User: What is the target, and where does the binder sit?

Reply: The target is an archaeal DUF504 domain-containing protein, or possibly one domain of it. The site combines a compact patch formed by its Gly, Leu, Pro and His residues with a charged rim rich in arginine.

User: Here is the target sequence: MSTPRELLNRIKWSVSPSLEDVLVYYVDRGAPSDVGCVQGEVIEKLERGLFVLKGGTHIPYHRIFRIEHRGTPIYYREDKDPRAKPPRS

And here is the starting design, a 93-residue minibinder: MNKEEMAKIQKETLVIMGNTLIEQGIDEKFMNFFMREVDEGEDFGVYMNIFYVLLEHLENMEKDGKLINPIAKEILEKLKIIIKELEEFDKSQ

How do they meet?

Reply: The binder's second and third helices face target Gly49, Leu50, Pro60 and His62, with target Arg29, Glu47, Arg48, Arg63, Arg77, Asp79 and Lys80 around them. All structures and binding effects discussed here are computed, not measured.

User: What happens with Glu37→Gln and Tyr52→Phe in the binder?

Reply: Predicted affinity decreases. In the starting design, binder Glu37 hydrogen-bonds to target His62 and forms a salt bridge with Arg63, while binder Tyr52 rests against target Arg48. The mutant has no reliable pose. Losing the charge at 37 is a plausible cause, but the missing hydroxyl at 52 could also matter.

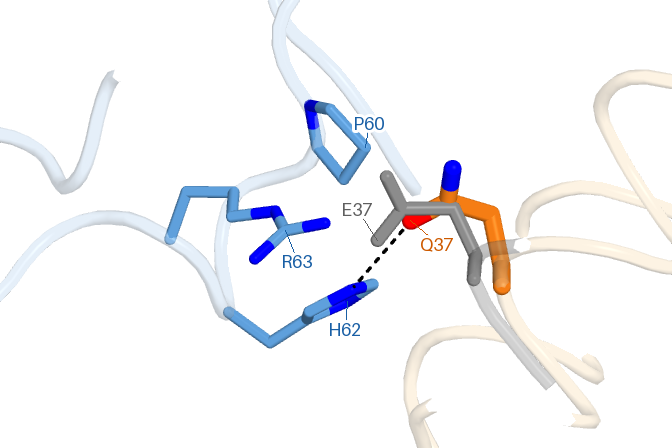
Glu37→Gln beside target Pro60, His62 and Arg63, with the old side chain gray, the new one orange and target residues blue. Each close-up shows one of several predicted models, with close polar atoms joined by dashes; only those that persist from model to model count as bonds in the text.

User: And Glu37→Ser with Asn49→Tyr?

Reply: This mutant is a poorer predicted binder than the start, and its placement is uncertain. Binder Asn49, in the third helix, lies against target Gly49 and His62, hydrogen-bonding to the backbone of the first and also to the second. Tyrosine may be too bulky there, and serine at 37 is short and uncharged. Either could be responsible.

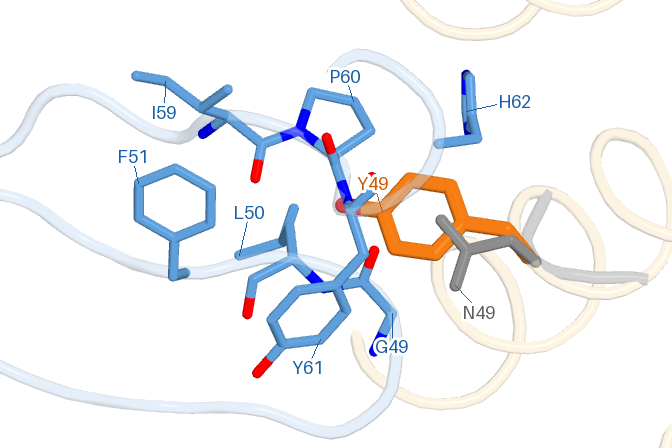
Asn49→Tyr overlaid on the starting pose, near target Gly49, Pro60 and His62.

User: What about Phe33→Ile and Glu40→Arg, both in the second helix?

Reply: Computed binding goes down. Binder Phe33 originally covers target Pro60, and binder Glu40 pairs with target Arg29 and Arg63. No dependable pose emerges, but isoleucine removes an aromatic face well suited to a proline ring, and the new arginine would confront two positive charges.

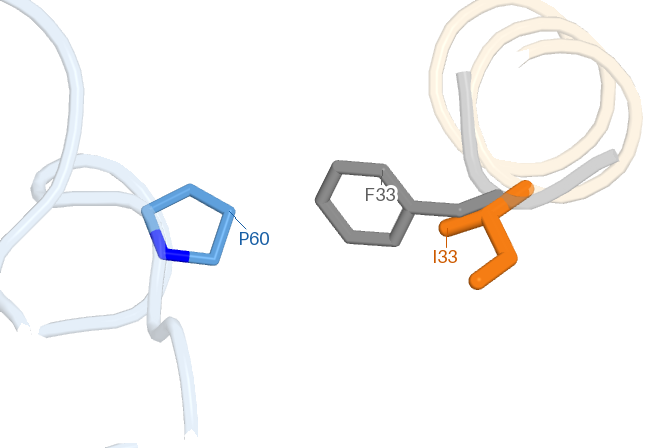
Phe33→Ile overlaid on the starting pose, with target Pro60.

User: How does Val53→Pro fare?

Reply: Predicted affinity decreases sharply. Binder Val53 sits within the third helix, against target Gly49 and Leu50. Proline lacks the backbone NH that a helix needs, so it probably distorts this stretch of the interface, although the mutant cannot be placed well enough to confirm that.

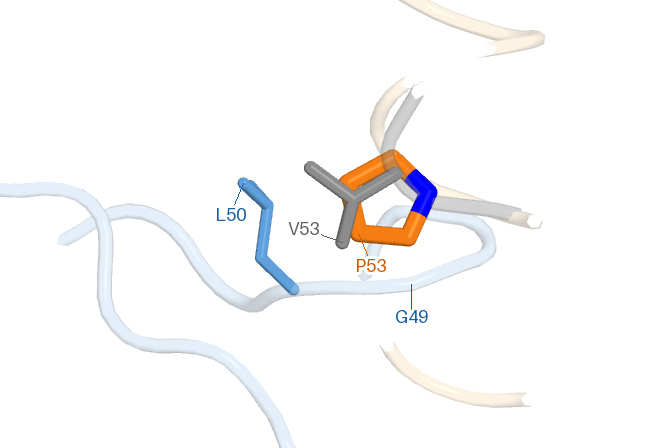
Val53→Pro overlaid on the starting pose, with target Gly49 and Leu50.

User: And Glu40→Asn alone?

Reply: It is inferior by the score, with no settled pose. Asparagine is shorter and neutral, so it cannot keep the salt bridges from binder Glu40 to target Arg29 and Arg63. As this is a single substitution, it suggests that the glutamate's charge, its reach or both are useful.

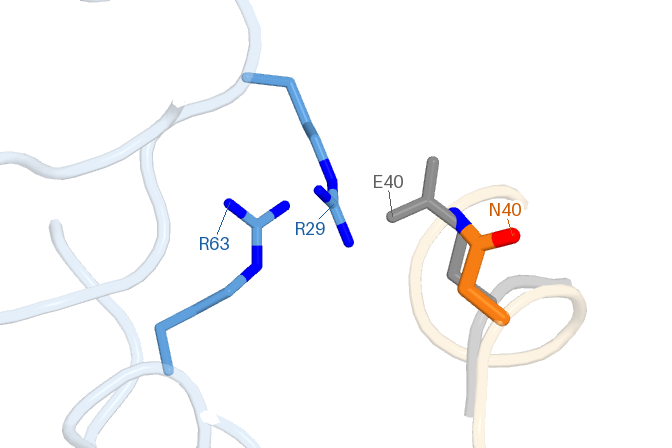
Glu40→Asn with target Arg29 and Arg63.

User: What does Glu37→Lys do?

Reply: It is predicted to diminish binding greatly. Where binder Glu37 engages target His62 and Arg63, lysine would bring a positive charge up to the arginine. The mutant's position is unresolved, so repulsion is an inference, but all three replacements of Glu37 so far remove its negative charge and appear in poorer mutants.

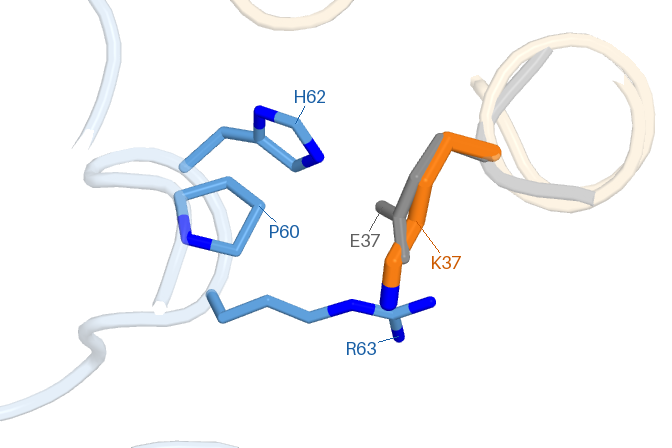
Glu37→Lys overlaid on the starting pose, with target Pro60, His62 and Arg63.

User: What about Asp43→Glu with Asn49→Gln?

Reply: Computed binding goes down steeply, and no trustworthy pose remains. Binder Asp43, in a loop, only grazes target Lys80 at the start, whereas binder Asn49 is closely fitted to target Gly49 and His62. Each substitution adds just one methylene. That could push the amide at 49 past its hydrogen-bond partners, though the loop change may contribute.

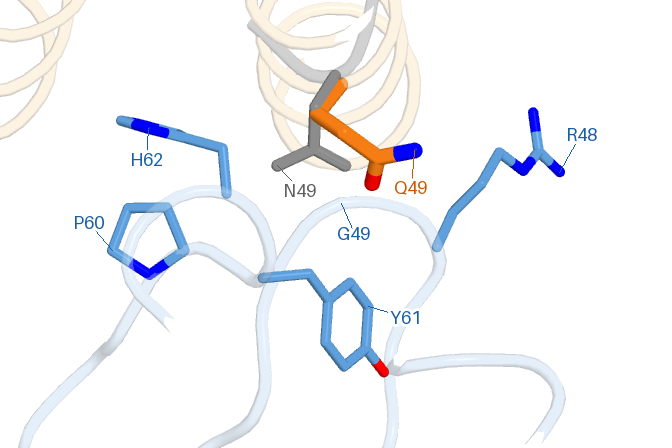
Asn49→Gln near target Gly49, Pro60 and His62.

User: And Glu56→Lys with Glu59→Tyr, in the third helix?

Reply: The mutant is a much poorer predicted binder. Binder Glu56 hydrogen-bonds to the backbone of target Arg48 but lies against the like-charged Glu47; binder Glu59 has no consistent partner. Lysine might seem a good match for target Glu47, yet removing two acids near Arg48 may cost more. Without a credible pose, that stays tentative.

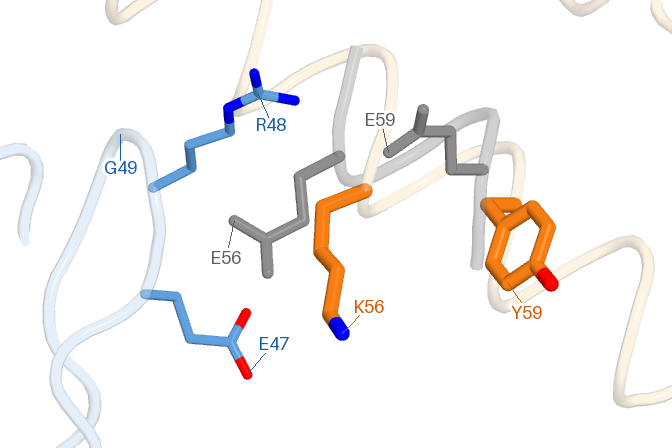
Glu56→Lys and Glu59→Tyr with target Glu47, Arg48 and Gly49.

User: How do Asn49→Leu and Leu55→Phe compare with the start?

Reply: Predicted affinity decreases, so the starting design is still the current lead. Leucine is close to asparagine in size but cannot make the hydrogen bonds to target Gly49 and His62. Phenylalanine enlarges binder Leu55, which leans on target Arg48. The docking is uncertain, and the two effects cannot be separated.

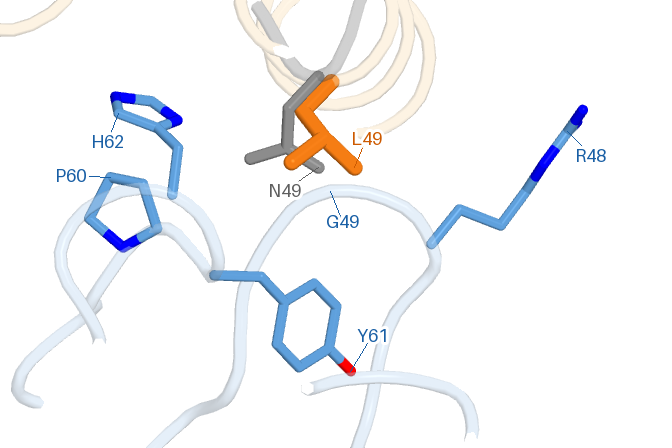
Asn49→Leu near target Gly49, Pro60 and His62.

User: What about Val53→Ile with Glu56→Asp?

Reply: Computed binding goes up substantially, and this mutant becomes the current lead. Binder Ile53 keeps valine's contacts with target Gly49 and Leu50 and also reaches Pro60. Binder Asp56 remains near target Glu47 and keeps the backbone hydrogen bond to Arg48, while adding packing and a salt bridge with Arg48 and a hydrogen bond to the Gly49 backbone.

Elsewhere, binder Phe33 meets target Leu50, binder Glu37 meets target Pro60, and binder Asn60 hydrogen-bonds to target Glu47. The helices seem to seat more snugly, though neither substitution can take the credit alone.

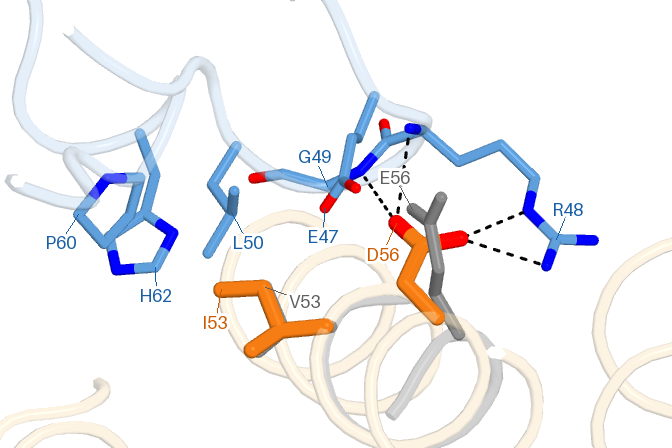
Val53→Ile and Glu56→Asp with target Glu47, Arg48, Gly49, Leu50 and Pro60.

User: On that lead, what does Leu55→Arg do?

Reply: It is predicted to diminish binding. Binder Leu55 lies against target Arg48, but arginine hardly reaches it, perhaps because like charges keep apart. Binder Tyr52 gains a hydrogen bond to that target arginine, while binder Asp56 loses its packing there and its hydrogen bond to the target Gly49 backbone.

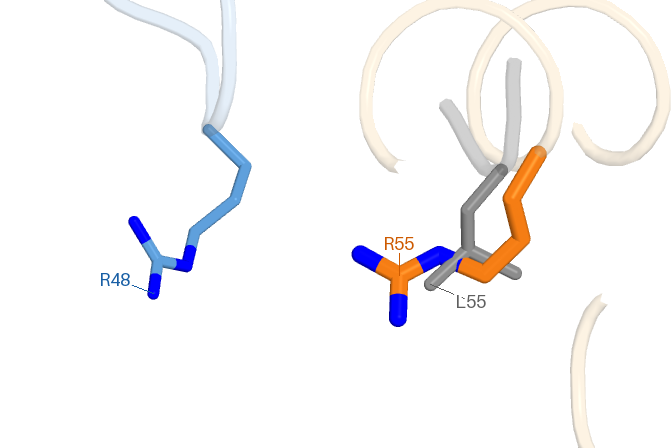
Leu55→Arg with target Arg48.

User: And Glu40→Asp with Ile53→Tyr?

Reply: This pair is far inferior to the current lead by the score, and has no clear pose. Binder Ile53 fits against target Gly49, Leu50 and Pro60, where a tyrosine ring may lack room. Aspartate keeps the charge of binder Glu40 but might fall short of target Arg63, its salt-bridge partner in this lead.

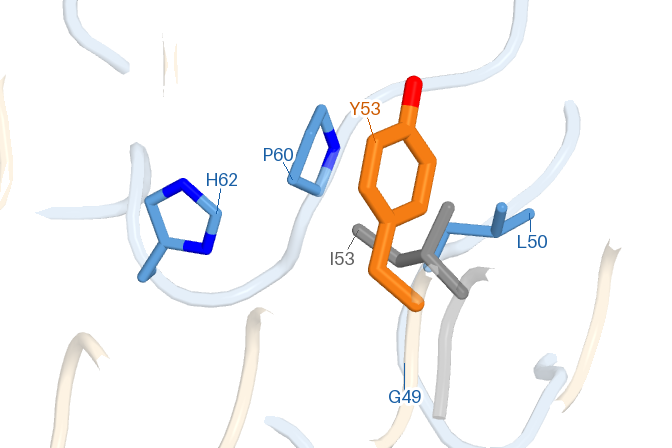
Ile53→Tyr with target Gly49, Leu50, Pro60 and His62.

User: How about Tyr52→Val with Asp56→Gln?

Reply: Predicted affinity decreases. Binder Val52 still contacts target Arg48, as tyrosine does. Binder Gln56 escapes the like charge of target Glu47 and keeps the Arg48 backbone hydrogen bond, but gives up the salt bridge, the packing and the bond to Gly49. Binder Asn60 also lets go of target Glu47. The contacts point toward position 56, without clearing the valine.

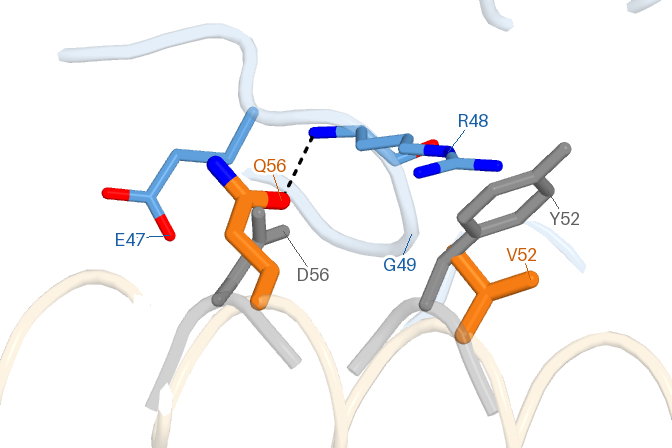
Tyr52→Val and Asp56→Gln with target Glu47, Arg48 and Gly49.

User: What happens with Glu37→Tyr and Glu59→Leu?

Reply: Computed binding goes down markedly. In the current lead, binder Glu37 engages target Pro60, His62 and Arg63, and binder Glu59 forms a salt bridge with target Arg48. The mutant cannot be positioned with confidence, but neither replacement can pair with an arginine's charge, which probably explains the loss.

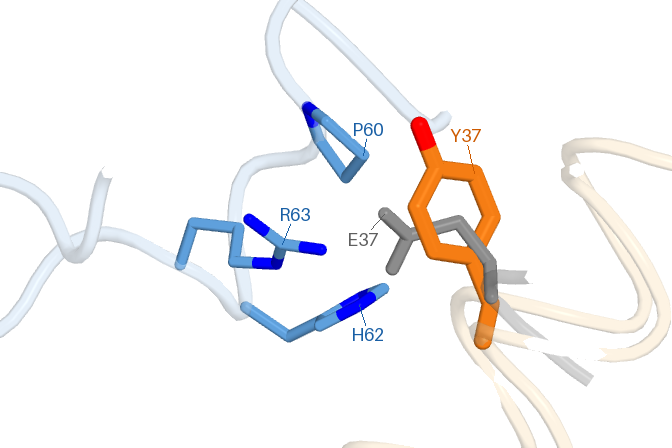
Glu37→Tyr with target Pro60, His62 and Arg63.

User: And Tyr52→Ile alone?

Reply: It is a better predicted binder and becomes the current lead, keeping Ile53 and Asp56. Like tyrosine, binder Ile52 rests on target Arg48, so an aromatic ring appears unnecessary. Binder Asp43 gains a salt bridge to target Lys80. However, binder Asp56 loses its backbone hydrogen bonds to target Arg48 and Gly49, and binder Asn60 loses its bond to target Glu47. These mixed changes do not clearly explain the gain.

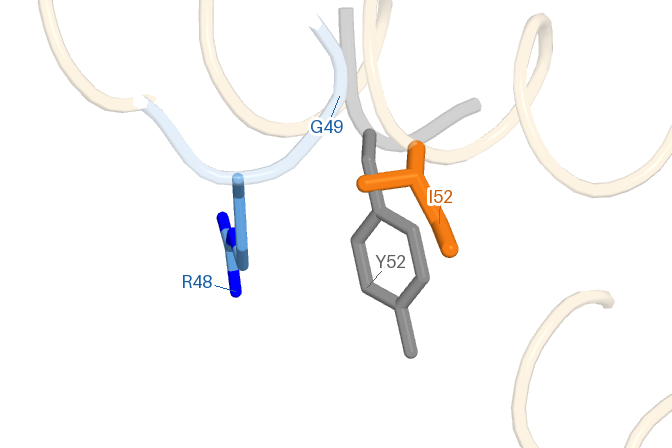
Tyr52→Ile with target Arg48 and Gly49.

User: What about Val46→Gln with Ile53→His?

Reply: Predicted affinity decreases greatly, leaving no convincing pose. Binder Val46 touches target His62 in the current lead, and glutamine is longer and more polar. Histidine would put a polar ring where binder Ile53 meets target Gly49, Leu50 and Pro60. That echoes the tyrosine mutant, although both include a second substitution.

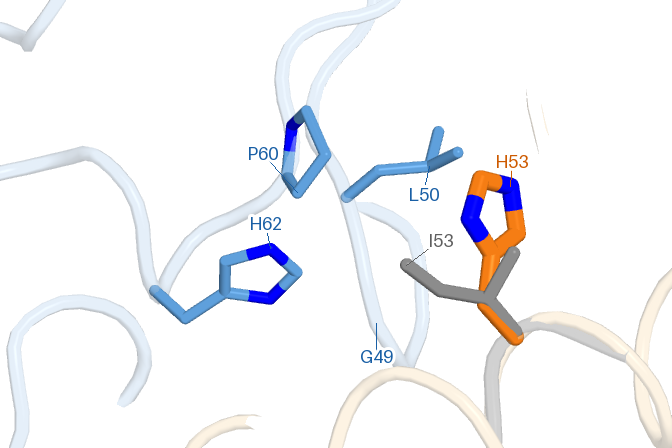
Ile53→His overlaid on the lead's pose, with target Gly49, Leu50, Pro60 and His62.

User: And Val46→Asp with Asn60→Lys?

Reply: Together they are predicted to boost binding, and both are carried forward. Binder Asp46 preserves the contact with target His62 and adds a salt bridge to Lys80. Binder Lys60 pairs with target Glu47, where asparagine has no lasting contact in the preceding lead. Binder Glu37 now also packs against target His62, and binder Asp43 pairs with target Arg77, though it comes near the like-charged Asp79. Better charge matching at both ends of the third helix is a likely reason, with each substitution's share unknown.

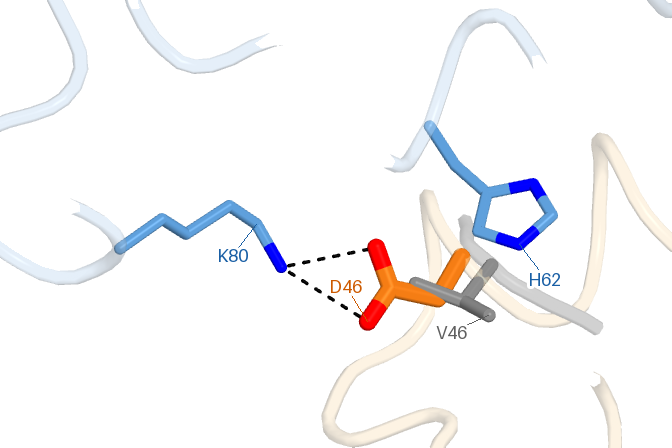
Val46→Asp with target His62 and Lys80.

User: Which design is best overall?

Reply: That last mutant, a far better predicted binder than the start, with a confidently modelled interface. It carries Val46→Asp, Tyr52→Ile, Val53→Ile, Glu56→Asp and Asn60→Lys.

Its sequence is: MNKEEMAKIQKETLVIMGNTLIEQGIDEKFMNFFMREVDEGEDFGDYMNIFIILLDHLEKMEKDGKLINPIAKEILEKLKIIIKELEEFDKSQ

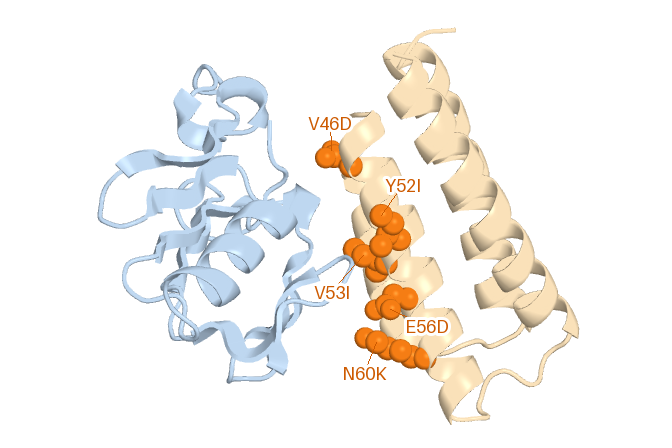
The final complex, with the target pale blue, the binder pale orange and side chains that differ from the start as orange spheres.

User: So what does this target want from a binder?

Reply: The predictions favor a closely fitted center surrounded by matched charges. In the center, binder Phe33 and Ile53 cover target Leu50 and Pro60, binder Ile50 supports target His62, and the small amide of binder Asn49 hydrogen-bonds to target Gly49 and His62. Beside target Arg48, they favor isoleucine at binder position 52 and leucine over arginine at 55.

On the rim, they favor binder Glu37 and Glu40 facing target Arg63, binder Asp43 and Asp46 toward target Lys80 (Asp43 also reaching Arg77), and binder Lys60 opposite target Glu47. Binder Asp56 arrives with the largest gain, but its contacts shift, and its proximity to target Glu47 remains a possible liability.

The clearest things to avoid in the binder, each tested singly, are proline at 53, positive charge at 37 or 55, and asparagine in place of Glu40. Paired substitutions also argue, less directly, against aromatic rings at 53, replacing Asn49, and removing the acids at 56 and 59.